Engineer: The target is a DUF1569 domain-containing protein from Mucilaginibacter, possibly just one domain of it: MKSIFNTDNNAEIINRINQLSAISPAQWGSMDCAQMMAHCQLAMNMAFGNTKASRHWIGVLFGQIAKRRILKVKQLDRHMPAFVTLRVTDDCDFETEKRKFITIIQLALQKGEAGLVKYPHPYFGTFKSGEWAQLNWKHLDHHLRQFGA

The starting design is a 93-residue minibinder: VDAYEDIFDGFDDSPEALEAFLMVLSILGLSDLRKAYRILKAQYDAIVRRHHHHSSSSSSSSSSDDDDKDMLDFLLRLLRIIADAIADEEAKQ

The two are predicted to dock like this:
């Protein structure tokens, strides 16, 4: 399984981000490319403790079932609904979001898995070793493919 | 504090909560959908039992009763959504 904590895999993600342009068309969903990059940053910022997070009752009831299911699939289905509760609807500057996205990907490699917060994720609860890396890769791959990268 | 009160300390029925729920359902297979139904039904029934018990011992009403009715109505809507998803998956057999 690929992981942004691996040097070659991290570079692959950065190369794919660099293929994007402000006018890259979405192949599915309603976000534009800059909004997609901001969306991916939200998930990563929560995981590294840069933003405040609290448990959601849906995560308490269903989060482990959902996490187990996502860990089993090879890649996320293009028809899978976007996680709309984390959807970015604000206008986003493409160059600003691209720079921030590359920065957080690079920082993740520097910090390693040890840089992840120990408290529970709002939806998925506490991660076992390697679980976040698998979910993160599937999430990044899904959204890069969404825009042709 | 029991599991019921811990779960619902931050309960909301916002459009964001509904969307998160629909996303969870979209990735579940039939056996996980059945598990989700049982989990949610147990929470619904526990709330109903607590309200029935408290209402029987008190005649006073308050604005919190309206909020609980809205919560139960929302949970019942979610149970119906899961039941429809289960029926759809069973029809694929």
């Amino acid at each position: 399984m690929k992981s942004i904590f691996n040097t070659d895999n991290n570079a692959e993600i950065i190369n794919r981000i660099n293929q994007l342009s402000a006018i890259s068309p979405a192949q599915w969903g309603s976000m534009d490319c800059a909004q997609m990059m901001a969306h991916c940053q939200l998930a990563m910022n929560m995981a590294f403790g840069n933003t405040k997070a609290s448990r959601h009752w849906i995560g308490v009831l269903f989060g482990q079932i959902a996490k187990r299911r996502i860990l089993k699939v090879k890649q996320l289905d293009r028809h899978m609904p976007a996680f709309v509760t984390l959807r970015v609807t604000d206008d986003c500057d493409f160059e600003t979001e691209k720079r921030k996205f590359i920065t957080i990907i690079q920082l993740a490699l520097q910090k390693g898995e040890a840089g992840l917060v120990k408290y529970p994720h709002p939806y998925f609860g506490t991660f076992k070793s390697g679980e976040w890396a698998q979910l993160n890769w599937k999430h990044l791959d899904h959204h890069l493919r969404q825009f042709g990268a | 504090v029991d599991a019921y009160e811990d779960i619902f300390d931050g309960f909301d029925d916002s459009p964001e909560a509904l969307e998160a729920f629909l996303m969870v359902l979209s990735i579940l297979g039939l056996s996980d959908l059945r598990k989700a139904y049982r989990i949610l039904k147990a929470q619904y029934d526990a709330i109903v039992r607590r309200h029935h018990h408290h209402s029987s011992s008190s005649s006073s009403s308050s604005s919190s009763d309206d909020d609980d009715k809205d919560m139960l109505d929302f949970l019942l809507r979610l149970l119906r959504i899961i039941a429809d998803a289960i029926a759809d998956e069973e029809a694929k057999q």

What is the site like?

Analyst: It has a helical stretch rich in hydrophobic residues, including W57, L61, F62 and I65, plus loops carrying P81, V84, R87 and Y123. All structures and binding effects discussed here are computed, not measured.

Engineer: With the starting binder as the baseline, what does L28->E + K35->R do?

Analyst: It is predicted to weaken binding greatly. Loop residue L28 grazes target I65 and A66, while K35 on helix 2 rests against I65, near the target's positive R68. The mutant has no reliable pose. Glutamate may be poorly tolerated beside nonpolar residues, and arginine keeps the like-charge pairing, but their effects can't be separated.

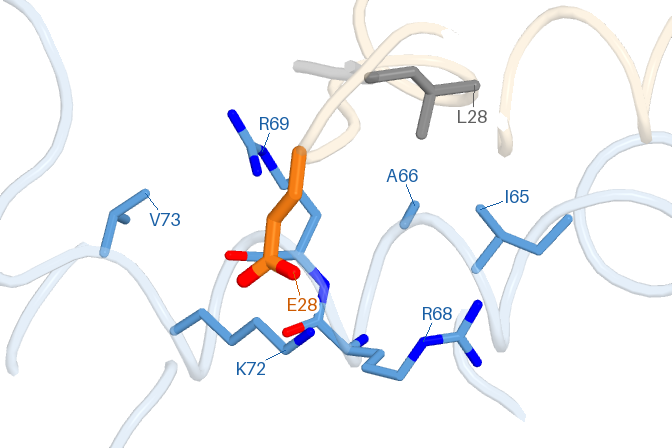
L28->E, overlaid on the baseline pose near target I65 and A66, with the old side chain gray, the new one orange and target residues blue. Here and below, any dashes link polar atoms that lie close in one sampled model; the text goes by what most predictions agree on, which may be fewer bonds.

Engineer: And I27->K, on helix 1?

Analyst: It underperforms in silico. I27 nestles against target A66, I70 and M80, and makes a backbone hydrogen bond to R69. The mutant's placement is uncertain, probably because a charge suits that greasy patch poorly.

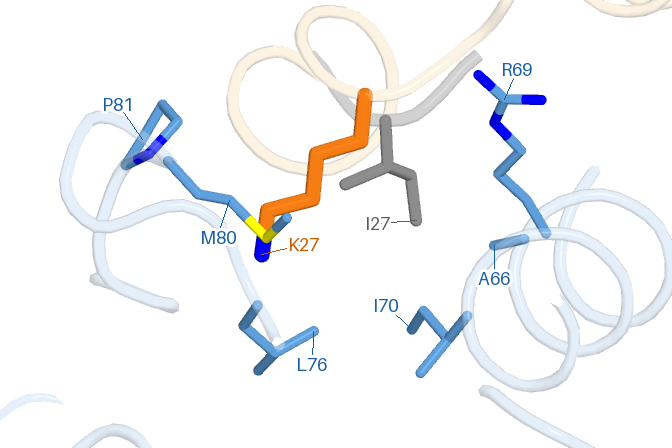
I27->K, overlaid on the baseline pose near target A66, I70 and M80.

Engineer: What about K35->R + A36->R, on helix 2?

Analyst: The pair is expected to hurt. A36 sits against target F62, where a long, charged arginine may not fit. With no dependable pose and two mutations, that remains an inference.

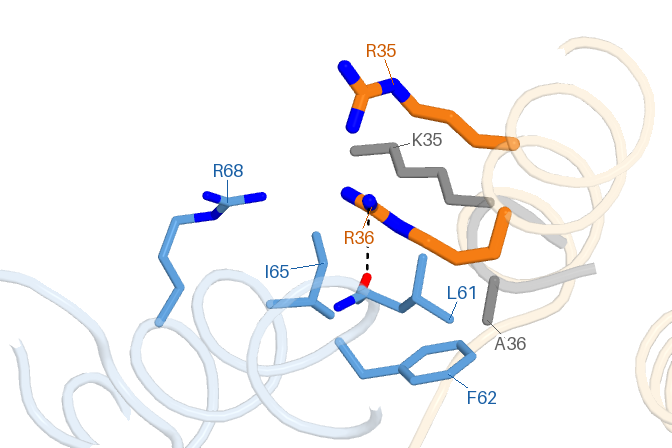
K35->R + A36->R beside target F62, I65 and R68.

Engineer: How does M23->Q + I39->V fare?

Analyst: It is a poorer predicted binder. M23 on helix 1 only brushes target F83, while I39 on helix 2 lies against L61 and F62. The new contacts are unclear, though either mutation could reduce hydrophobic contact.

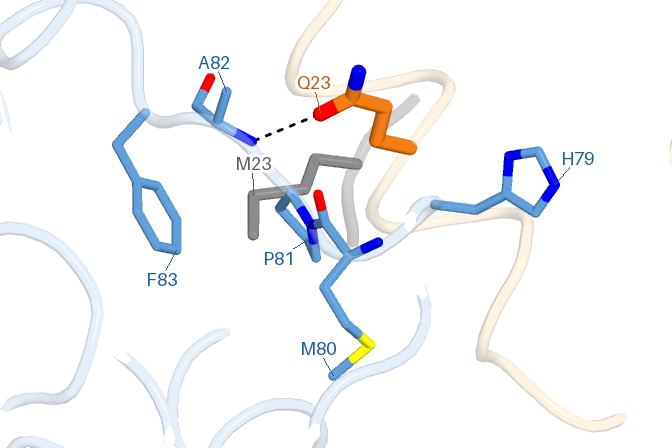
M23->Q near target P81, A82 and F83.

Engineer: E16->S + S26->L, both on helix 1?

Analyst: That is inferior by the score. E16 has no stable partner, and S26 just reaches target M80. The mutant can't be placed reliably, and such sparse contacts don't explain the loss.

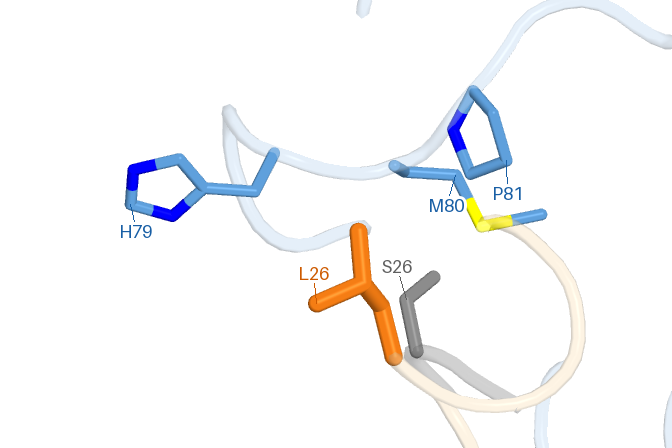
S26->L near target H79, M80 and P81.

Engineer: What happens with F11->Y + I39->V?

Analyst: It underperforms in silico, without a trustworthy pose. Loop residue F11 leans on target W57. Tyrosine adds a hydroxyl there, while valine shortens the side chain facing target L61 and F62. Both mutants containing valine 39 lose ground, but neither isolates it.

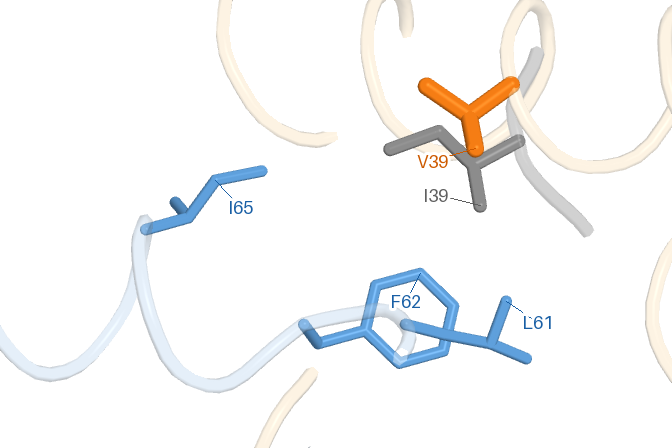
I39->V beside target L61, F62 and I65.

Engineer: And V24->T, on helix 1?

Analyst: It is about level by the score, so the baseline stays. Valine's packing against target F62 and A66 gives way to a hydrogen bond with Y123, plausibly an even trade. Binder E16 and M23 also pick up contacts with target R87 and P81, respectively.

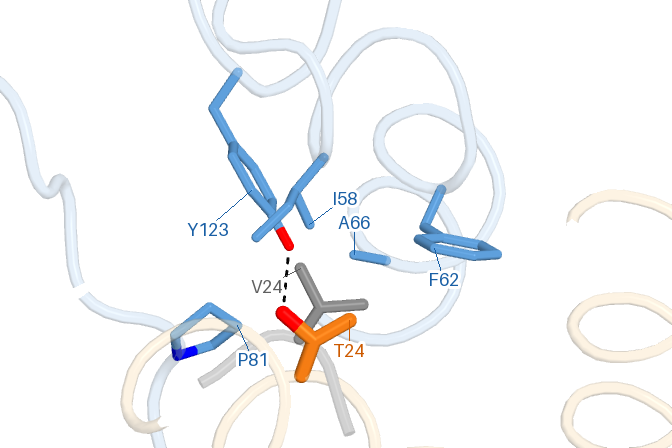
V24->T among target F62, A66 and Y123.

Engineer: What does D12->S + E16->N do?

Analyst: It is expected to hurt badly. Loop residue D12 hydrogen-bonds to target H56 and has a backbone hydrogen bond with W57, whereas E16 has no lasting contact. No clear pose emerges. Disturbing D12's bonds is a plausible cause, as is removing two negative charges near an arginine-rich site.

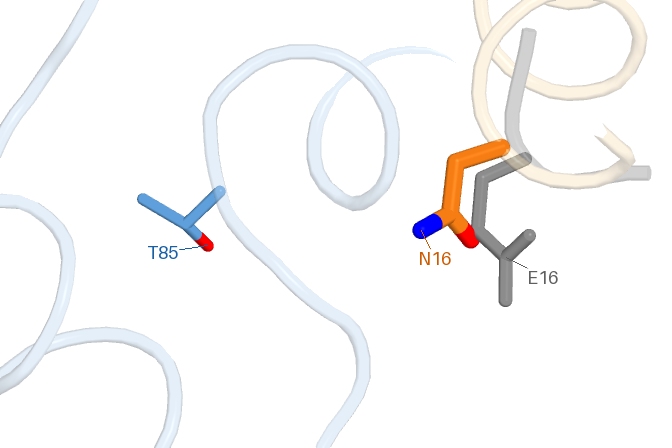
E16->N near target T85.

Engineer: G10->L, in the same loop as D12?

Analyst: It is predicted to strengthen binding and becomes the baseline. Glycine makes no consistent contact, but leucine settles against target W57, probably covering more of its broad indole ring. Binder F21 also gains contact with target I58.

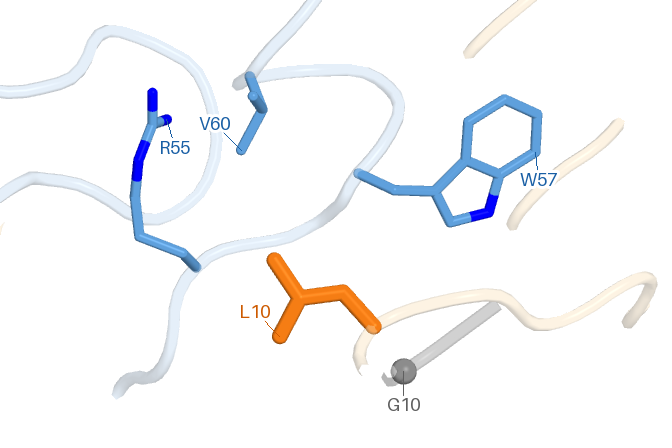
G10->L beside target R55, W57 and V60.

Engineer: On that baseline, what about Y4->H + D12->K?

Analyst: It is a far poorer predicted binder, with no settled pose. In the baseline, loop residue Y4 lies against target R55 and V60. Histidine offers less surface, and lysine reverses the charge beside target H56, so either could be responsible.

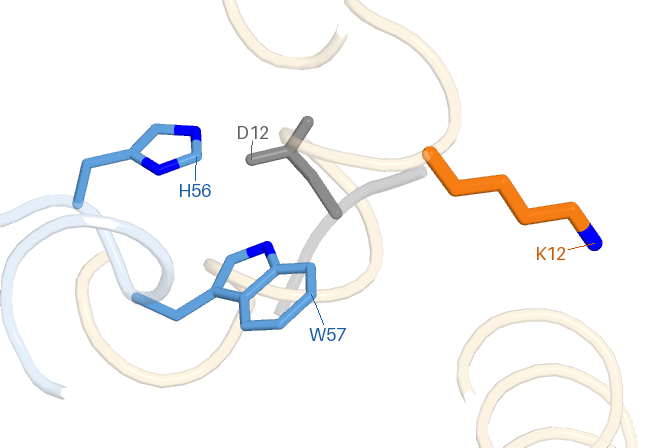
D12->K, overlaid on the baseline pose near target H56 and W57.

Engineer: And M23->E + K35->E?

Analyst: This mutant outperforms in silico, and both mutations are kept. E23 retains methionine's contact with target P81 and adds a salt bridge to R87. E35 retains lysine's contact with target I65 and forms a salt bridge to R68. Complementing the arginines probably helps, though neither mutation can take sole credit. Meanwhile, binder A17 reaches target W57, and binder I39 loses target F62.

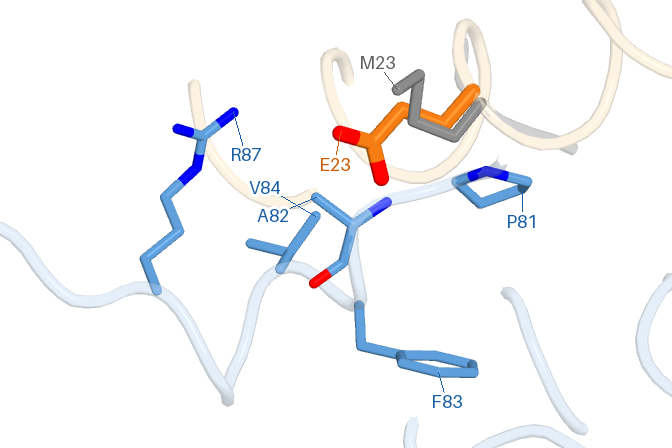
M23->E near target P81 and R87.

Engineer: How about E5->Q + L40->W?

Analyst: It is far inferior by the score. Loop residue E5 hardly meets target V60, while L40 on helix 2 presses against F62. The mutant's arrangement is unresolved, but tryptophan may be too bulky there.

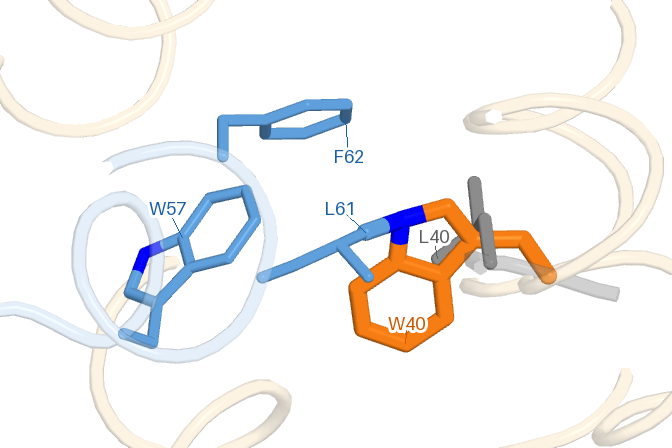
L40->W beside target W57, L61 and F62.

Engineer: Y37->Q, on helix 2?

Analyst: Predicted binding is essentially unchanged, and the mutation isn't kept. Neither side chain steadily engages the target, although binder I39 regains target F62.

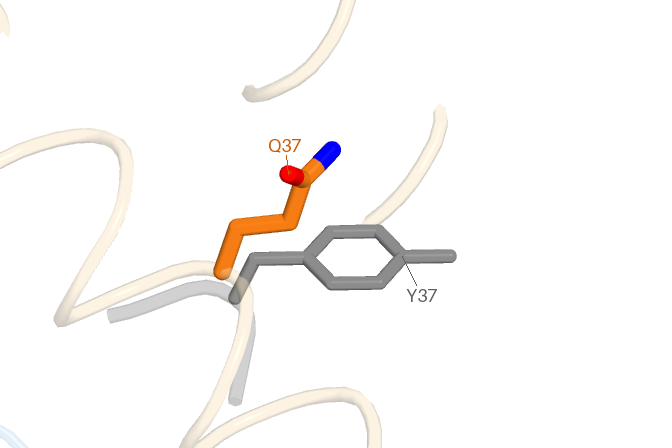
Y37->Q, with no target residue close enough to draw.

Engineer: What does A20->L + V24->T do on helix 1?

Analyst: It is expected to help, and both mutations join the baseline. A20 touches target I58 and V84, and leucine extends that to H56, F83 and Y123. V24 now only skims the target, whereas threonine meets F62 and hydrogen-bonds to Y123. Contact with target V60 passes from binder I7 to Y4. Threonine alone is neutral on the starting design, which suggests that leucine filling space matters, but the baseline differs, so the credit remains uncertain.

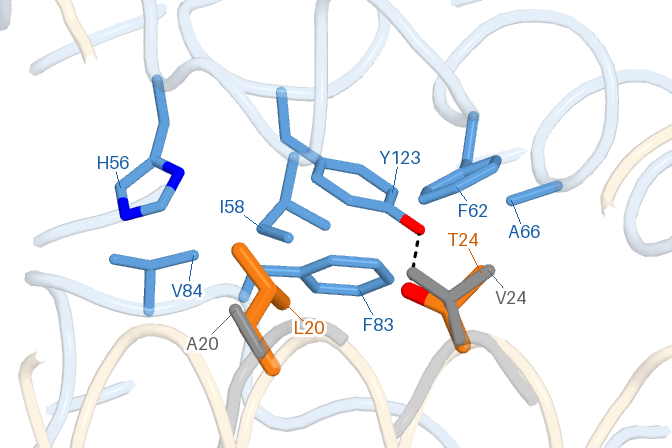
A20->L + V24->T among target I58, F62, F83, V84 and Y123.

Engineer: And D12->P?

Analyst: It is predicted to weaken binding. D12's backbone hydrogen bond to target W57 disappears, leaving only a glancing contact, and binder L75 loses W57 too. Proline lacks a backbone NH and restricts loop shape, either of which might explain this.

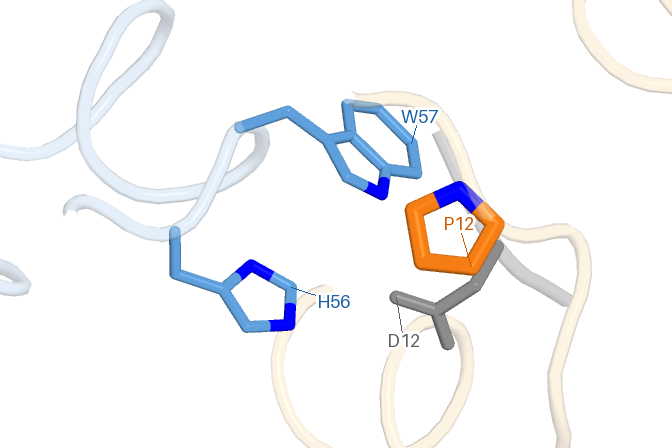
D12->P beside target H56 and W57.

Engineer: Which design comes out best overall?

Analyst: The one carrying G10->L + A20->L + M23->E + V24->T + K35->E, a far better predicted binder than the start, with a confidently modelled interface: VDAYEDIFDLFDDSPEALELFLETLSILGLSDLREAYRILKAQYDAIVRRHHHHSSSSSSSSSSDDDDKDMLDFLLRLLRIIADAIADEEAKQ

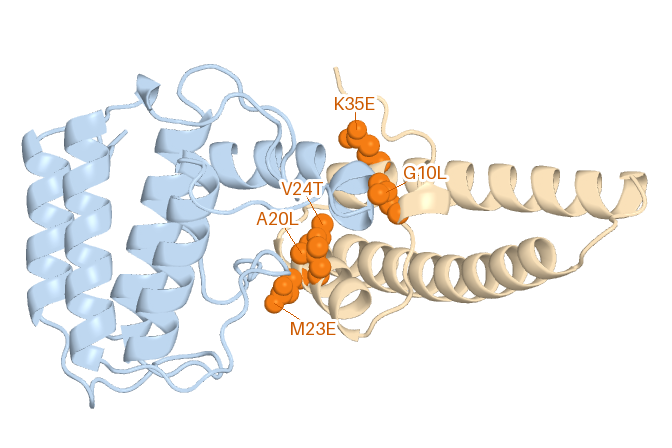
The final complex, with the target pale blue, the binder pale orange and side chains that differ from the start as orange spheres.

Engineer: So what does this target want from a binder?

Analyst: The predictions favor a hydrophobic core edged with acidic residues. Target W57 takes nonpolar cover from binder I7, F11, F74 and L75, and leucine is preferred to glycine at position 10, though its own W57 contact isn't evident in the final model. Binder L20 fills the space by target F83 and Y123, binder I27 covers target A66 and I70, and binder F21, A36 and L40 surround target F62. At the edges, binder E19 and E23 pair with target R87, and binder D32 and E35 with target R68. Binder D12 and T24 supply hydrogen bonds.

The predictions disfavor lysine at binder position 27 and proline at 12. Less certainly, since the evidence comes from paired mutations, they argue against other replacements of D12, a charge at 28, a shorter side chain at 39 and extra bulk at 36 or 40.